The target is a CENP-V/GFA domain-containing protein from Pseudoalteromonas.

Target sequence: MTTVKTGSCACGEFNYEVSGDPMGLAICHCTACKKRTGSAFGMGCFFPKENLKLQGEYKEYTRIADSERSVTHRFCTKCGTTIMWTAQAMPNGIAVAGGSFDDPNWITPPLHAWGSKALPWFQFPEGVNVFAENPNKKVVLKQE

Starting minibinder: QRREREARVLLELGRELEAAGSQDEREAVANEYFERNPNSQSIFELYMAVVNGIEAEDLQELAEELARKLLSQ

The predicted pose of the binder on its target:
């Protein structure tokens, strides 16, 4: 049985249906994700590319991350909302912005990247895995 | 049984990541495991650590911690 989830940009023109379970869920507290979203952190729901059906016009722009790998954003040509991105480091998947889902309540990410850059008021949920600082730092896992 | 098998896959991946001699090799190994196990959040998390450049010994520790957490559910 296939579960289908829907979502869109702010104006609705760029929209999608995604089937199946996500490959993975993550929140990232890094500066690039904050700037991409204009928010406290980024929230990515990663799916196989073939599970996604898109409608509407979007534009892409590509940046080079600190890892020297590209990240390509997709944003609505009308309202500018970025709701998807692909990464050279994860070629078989596409990330959907968690906040773009029509019903985002199912999203409970167990992984937080760049935890040391979390805003001072942010409290990590119980049981999540936190990568605390830069790519070379040890993982801090919370006990249940 | 399924959680135990997934935990063993995680531990196997962790050992291969520690044994790999370069970041390119670690990424190739991690990608292979991720492609074969696309619905495992634990393997996704280890894969994310690899592509973010986490050091080999920390990757093995992460794999062990993820396996323990999976088995404690």

All structures and binding outcomes here are computed predictions, not measurements.

Round one mutates the binder's alanine 49 to lysine. The alanine sits on helix 3, against the target's Phe131. The predicted verdict is destabilizing for binding, and the starting design remains the parent. The variant has no reliable placement on the target, so I can only infer that a long, charged side chain fits poorly where a methyl group met an aromatic ring.

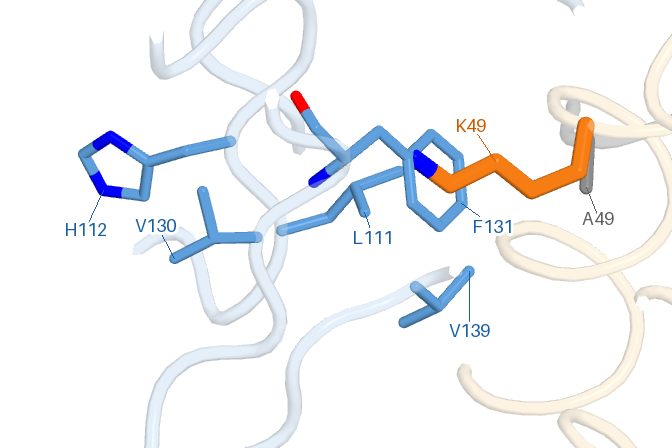
Alanine 49 to lysine, overlaid on the parent's pose near target Leu111, Phe131 and Val139, with the old side chain gray, the new one orange and target residues blue. Each close-up shows one of several predicted models, with close polar atoms joined by dashes; only those that persist from model to model count as bonds in the text.

Round two pairs asparagine 52 to methionine with aspartate 58 to glutamine. Asn52, on helix 3, has no consistent partner, while Asp58, on helix 4, rests against the target's Lys138. This variant is predicted to bind much more strongly, and it becomes the parent. Met52 reaches target Ala113, Trp114 and Phe131, whereas Gln58 only grazes Lys137, Lys138 and Val139. A flexible, greasy side chain covering a hydrophobic patch is the appealing explanation, though the round cannot separate the two mutations.

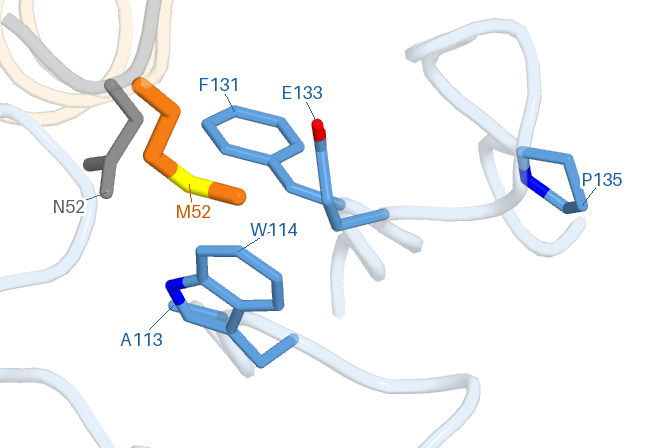
Asparagine 52 to methionine, with target Ala113, Trp114 and Phe131.

Next come glutamine 41 to leucine and methionine 48 to isoleucine, both on helix 3. Gln41 hydrogen-bonds to the backbone of target Leu25 and touches Gly24 and Pro110; Met48 lies on Leu111. Introduce the pair and you get a steep decline in predicted binding, so the parent stays. Ile48 keeps Leu111 and adds Phe131. Leu41 meets Gly24 and Leu25 but cannot make the hydrogen bond, which may be the cost, although the isoleucine could share the blame.

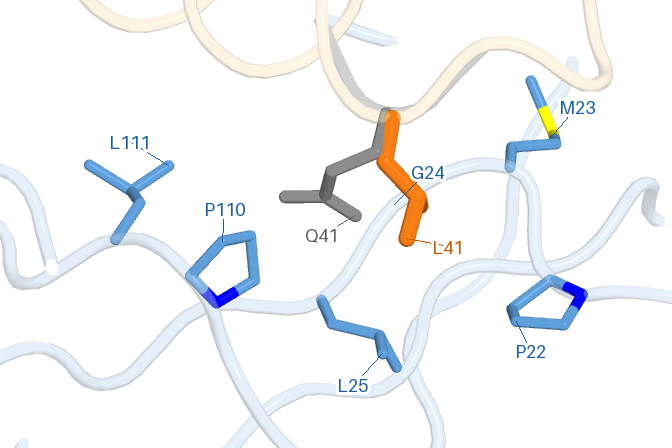
Glutamine 41 to leucine, with target Gly24, Leu25 and Pro110.

Round four changes phenylalanine 44 to isoleucine. This helix 3 ring nestles among the target's Met23, Gly24, Leu25, Ala26, Phe46 and Met90. With isoleucine there, the modelled complex appears far less stable than the parent's, and the mutation is dropped. No convincing binding mode emerges. Isoleucine is hydrophobic too, but presumably cannot cover the same surface as a broad, flat ring.

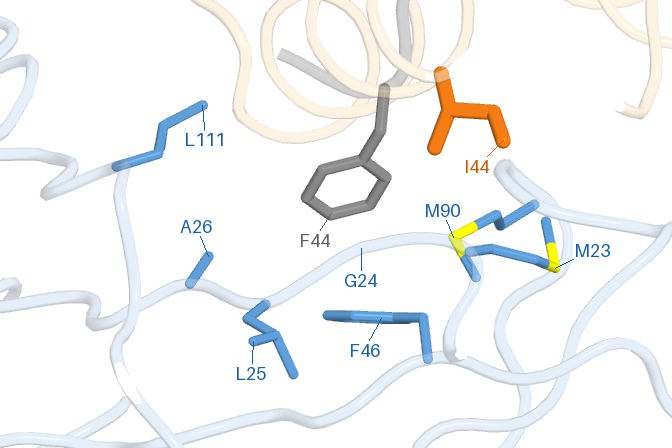
Phenylalanine 44 to isoleucine, with target Met23 through Ala26, Phe46 and Met90.

Round five tries glutamine 41 to phenylalanine alone, replacing the amide that bonds to the target's Leu25 backbone. It leaves the binder's predicted hold much looser, and the parent is kept. The ring spreads across target Pro22 through Leu25, but that hydrogen bond is gone. The binder's Lys69 also loses its bonds to Gly127 and Asn129 and ends up near the like-charged Lys142. As with leucine, nonpolar contact seems a poor trade for a satisfied backbone group.

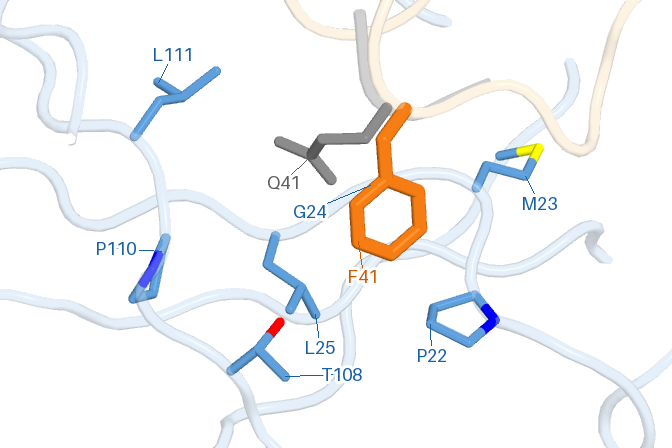
Glutamine 41 to phenylalanine, with target Pro22 through Leu25 and Pro110.

Round six combines valine 51 to methionine with leucine 62 to valine. Val51, on helix 3, touches target Ala89, and Leu62, on helix 4, touches Phe131 and Leu141. Together they are predicted to be roughly neutral for binding, so the parent stands. Met51 only skims Ala89, Val62 keeps Phe131 and trades Leu141 for Val139, and the binder's Ile54 picks up Phe131. These sites may tolerate some hydrophobic reshuffling, or the effects may cancel.

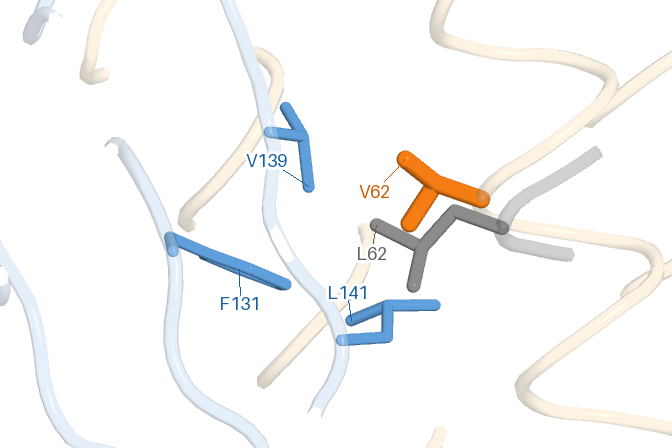
Leucine 62 to valine, with target Phe131, Val139 and Leu141.

Round seven takes phenylalanine 44 to valine, removing the ring from its seat among target Met23 through Ala26, Phe46 and Met90. The computed verdict is strongly destabilizing, and the parent is unchanged. As with isoleucine, the binder finds no well-defined position. A short, branched side chain probably leaves too much of this site empty.

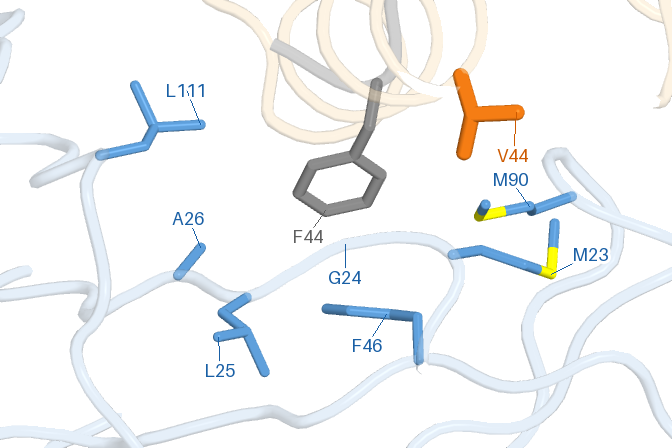
Phenylalanine 44 to valine, with target Met23 through Ala26, Phe46 and Met90.

In round eight, the mutation is methionine 52 to glutamine, where the methionine contacts target Ala113, Trp114 and Phe131. The variant is predicted to bind less strongly, and methionine stays. Gln52 still touches Trp114 and even hydrogen-bonds to its backbone, but lets go of Ala113 and Phe131. The two side chains are similar in length, so this suggests that methionine's nonpolar coverage is worth more here than the new bond.

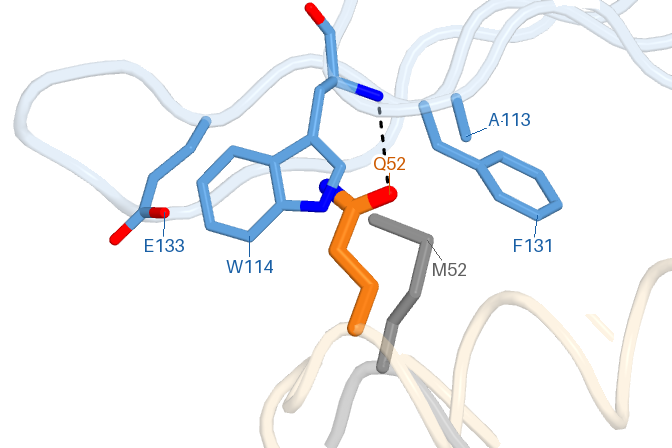
Methionine 52 to glutamine, with target Ala113, Trp114 and Phe131.

Round nine makes tyrosine 47 to alanine and glutamine 58 to aspartate. Tyr47, on helix 3, leans on target Met90 and hydrogen-bonds to the Ala89 backbone; Gln58 brushes Lys137 through Val139. What you get is a large fall in predicted binding, and neither is kept. Ala47 hardly reaches Met90, Asp58 has no lasting partner, and the binder's Ile54 and Leu62 slip off Val139 and Leu141. Losing the ring is a plausible cause, but the aspartate may contribute.

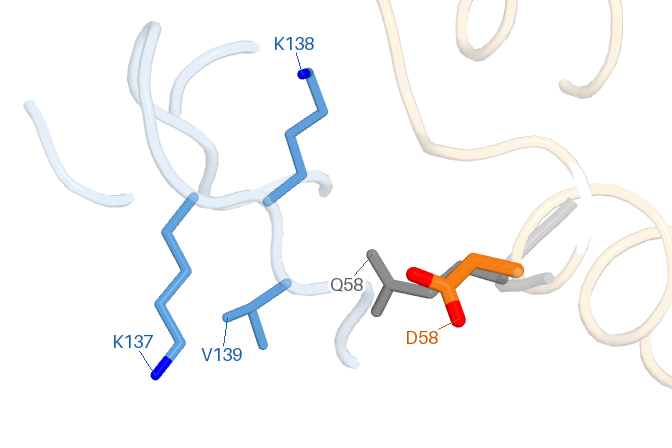
Glutamine 58 to aspartate, with target Lys137, Lys138 and Val139.

Round ten brings aspartate 24 to serine and glutamine 41 to proline. Asp24, on helix 2, is in marginal contact with target Arg69, and Gln41 has its bond to Leu25. The modelled complex appears much less stable, so the parent carries on. No trustworthy arrangement is found. Proline removes the bonding amide and constrains the backbone, while serine removes a negative charge near an arginine, and either could matter.

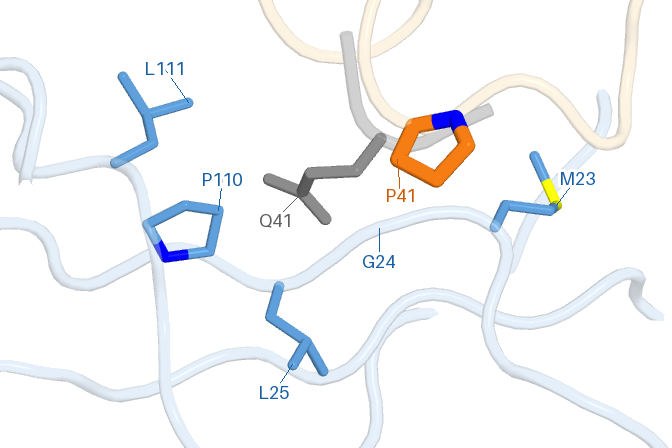
Glutamine 41 to proline, with target Gly24, Leu25 and Pro110.

Round eleven joins serine 40 to threonine with glutamate 45 to isoleucine. Ser40, in the loop before helix 3, just grazes target Met23. Glu45, on that helix, lies along Leu111 and hydrogen-bonds to Asn129. The pair leaves the predicted grip far looser and is discarded. Thr40 behaves much like the serine. Ile45 touches Leu111 and Phe131 but gives up the Asn129 bond, and the binder's Lys69 loses its bond to Gly127. I suspect those polar losses, though neither mutation is isolated.

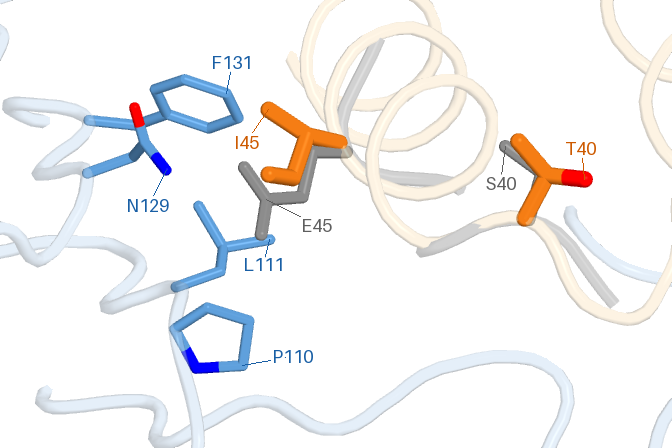
Glutamate 45 to isoleucine and serine 40 to threonine, with target Leu111, Asn129 and Phe131.

Round twelve tests methionine 52 to phenylalanine with glutamine 58 to asparagine. Met52 covers target Ala113, Trp114 and Phe131, and Gln58 lightly touches Lys137 through Val139. The combination is a major setback for predicted binding, and the parent holds. Phe52 keeps Ala113 and Phe131 but exchanges Trp114 for Val139, while Asn58 makes no stable contact. A rigid ring may follow this surface less well than methionine, although shortening residue 58 could also hurt.

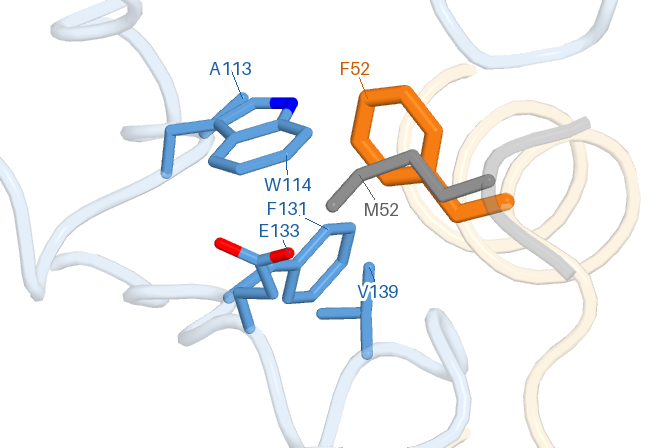
Methionine 52 to phenylalanine, with target Ala113, Trp114, Phe131 and Val139.

Round thirteen is glutamate 45 to valine alone, replacing the side chain that touches target Leu111 and bonds to Asn129. The prediction is strongly destabilizing, so glutamate is retained. Val45 contacts Leu111, Asn129 and Phe131 without a hydrogen bond, and the binder's Gln41 loses its bond to Leu25. As with isoleucine, a branched hydrophobe seems unable to replace the carboxylate, and the disturbance apparently spreads along the helix.

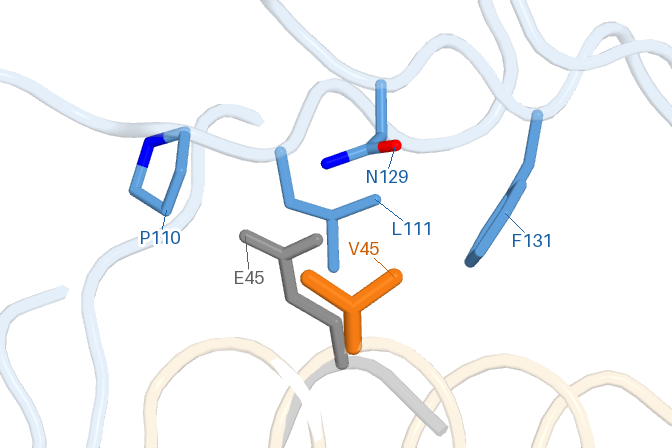
Glutamate 45 to valine, with target Leu111, Asn129 and Phe131.

Round fourteen combines proline 38 to glutamine with tyrosine 47 to phenylalanine. Pro38, in the loop before helix 3, skims target Pro22 and Met23; Tyr47 rests on Met90 and bonds to the Ala89 backbone. This variant is predicted to bind more strongly, and it is the new parent. Gln38 settles against Met23, and Phe47 keeps Met90 without the hydrogen bond. Set beside the alanine variant, this suggests the ring matters more than its hydroxyl, though the gain could come from either mutation.

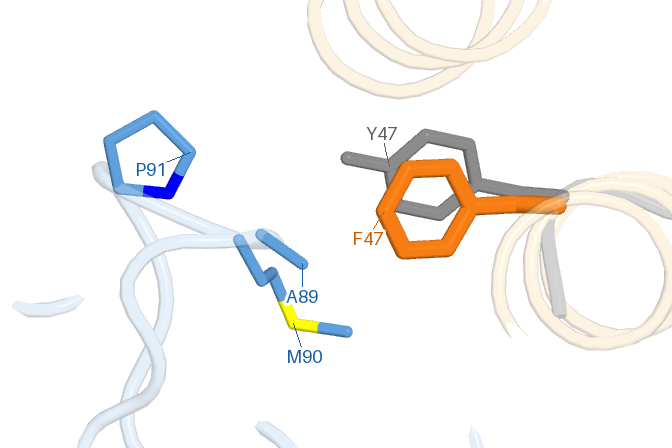
Tyrosine 47 to phenylalanine, with target Ala89, Met90 and Pro91.

Round fifteen tries alanine 49 to phenylalanine with glutamine 58 to aspartate. In this parent, Ala49 touches target Phe131 and Gln58 touches Lys138. Put both in and predicted binding drops sharply, so neither goes forward. Phe49 reaches Leu111, Phe131 and Val139, but the binder's Leu62 loses Phe131, and Asp58 again has no steady partner. Together with the lysine variant, this hints at little room at position 49, with the aspartate as a confounder.

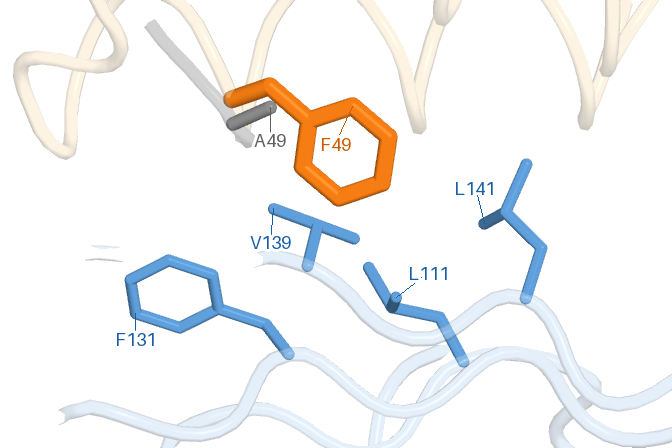
Alanine 49 to phenylalanine, with target Leu111, Phe131, Val139 and Leu141.

Round sixteen makes glutamine 41 to tryptophan and methionine 52 to tyrosine. The glutamine bonds to target Leu25 and touches Pro110, and the methionine lies over Ala113, Trp114 and Phe131. Carrying both, the predicted complex appears far less stable than the parent's, and the variant is set aside. Its placement is too uncertain to read contacts from. Both sites have already fared poorly in variants with rings, so either may be responsible.

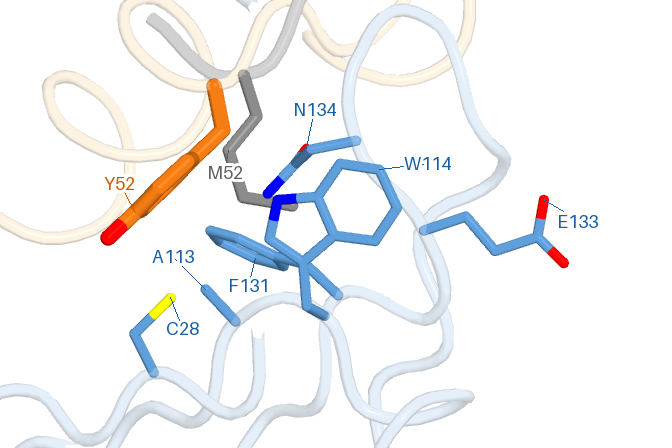
Methionine 52 to tyrosine, with target Ala113, Trp114 and Phe131.

Round seventeen changes phenylalanine 34 to leucine on helix 2, where the ring contacts target Met23 and Met90. The mutation leaves the modelled hold tighter, and this variant becomes the parent. Leu34 keeps Met90 and gives up Met23, so the contacts alone do not explain the gain. Perhaps the smaller side chain lets its neighbours seat more comfortably.

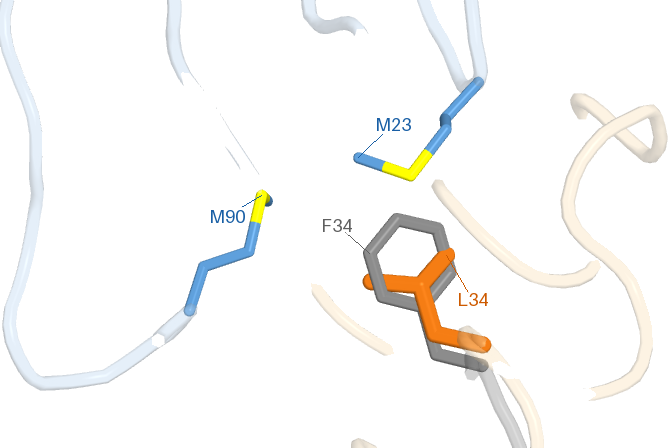
Phenylalanine 34 to leucine, with target Met23 and Met90.

Round eighteen takes glutamate 45 to arginine. Glu45 now touches target Leu111 and Phe131 as well as bonding to Asn129. In this binder, arginine is predicted to be a large setback, and the parent stays. Arg45 keeps Leu111 and still bonds to Asn129, but loses Phe131. Meanwhile the binder's Gln41 loses Pro110 and its Leu25 bond, and Phe44 loses Met90. A hydrogen bond at position 45 seems insufficient; glutamate's size or charge probably helps keep the helix seated.

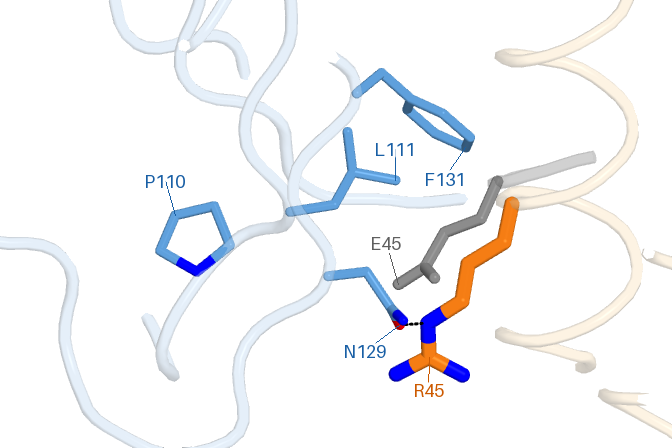
Glutamate 45 to arginine, with target Leu111, Asn129 and Phe131.

Round nineteen mutates phenylalanine 44 to histidine, in the site formed by target Met23 through Ala26, Phe46 and Met90. The computed verdict is heavily destabilizing, and phenylalanine remains. The variant has no dependable docked position. Histidine is flat but smaller and more polar, so with the isoleucine and valine results I infer that this site needs a large, nonpolar ring.

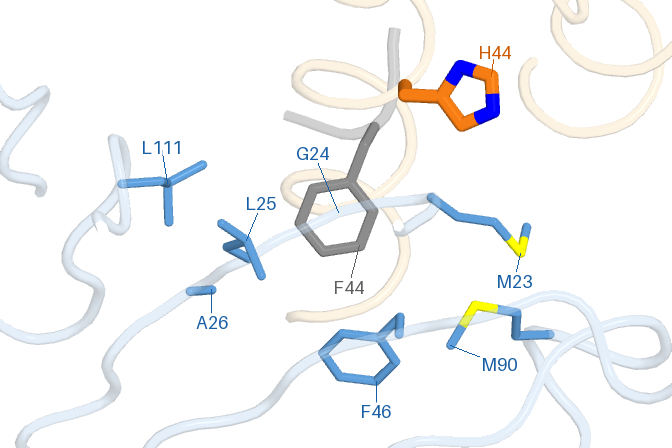
Phenylalanine 44 to histidine, with target Met23 through Ala26, Phe46 and Met90.

The best design overall is the one from round seventeen, which carries Leu34, Gln38, Phe47, Met52 and Gln58. It has a confidently modelled interface and is predicted to bind far better than the start.

Final sequence: QRREREARVLLELGRELEAAGSQDEREAVANEYLERNQNSQSIFELFMAVVMGIEAEQLQELAEELARKLLSQ

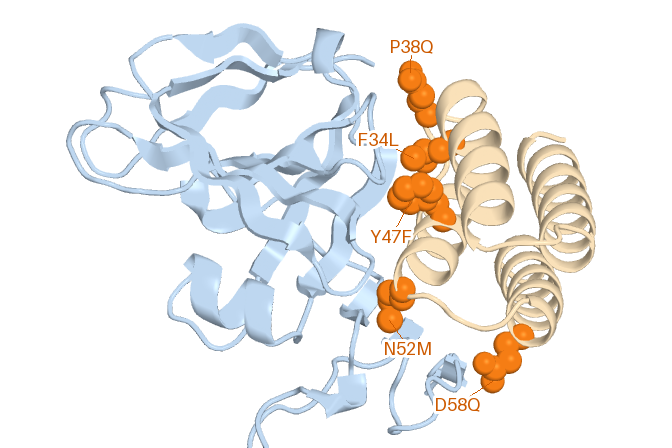
The final complex, with the target pale blue, the binder pale orange and side chains that differ from the start as orange spheres.

The predictions favor a binder whose helix 3 carries the interface. Phe44 fills the site around target Met23 through Ala26, Phe46 and Met90, and flexible, nonpolar Met52 covers Ala113, Trp114 and Phe131. A small residue at 49 appears to suit Phe131, and a ring at 47 suits Met90, with no need for a hydroxyl. Two polar residues look just as important: Gln41 for the target's Leu25 backbone and Glu45 for Asn129.

Around that core, the predictions prefer leucine to phenylalanine at binder position 34 and allow some hydrophobic variation at 51 and 62. Glutamines at 38 and 58 accompany gains but are never tested alone. At the edges, the binder's Asp24 and Glu27 form salt bridges with target Arg69, and its Lys69 bonds to Gly127 and Asn129.

What the predictions disfavor is shrinking or polarizing Phe44, replacing Gln41 with hydrophobes, putting branched or positive side chains at 45, and making 52 polar. Less certainly, they also argue against rings at 52 and bulk at 49. Extra hydrophobic contact is not enough on this target when it comes at the expense of the hydrogen bonds that appear to position the helix.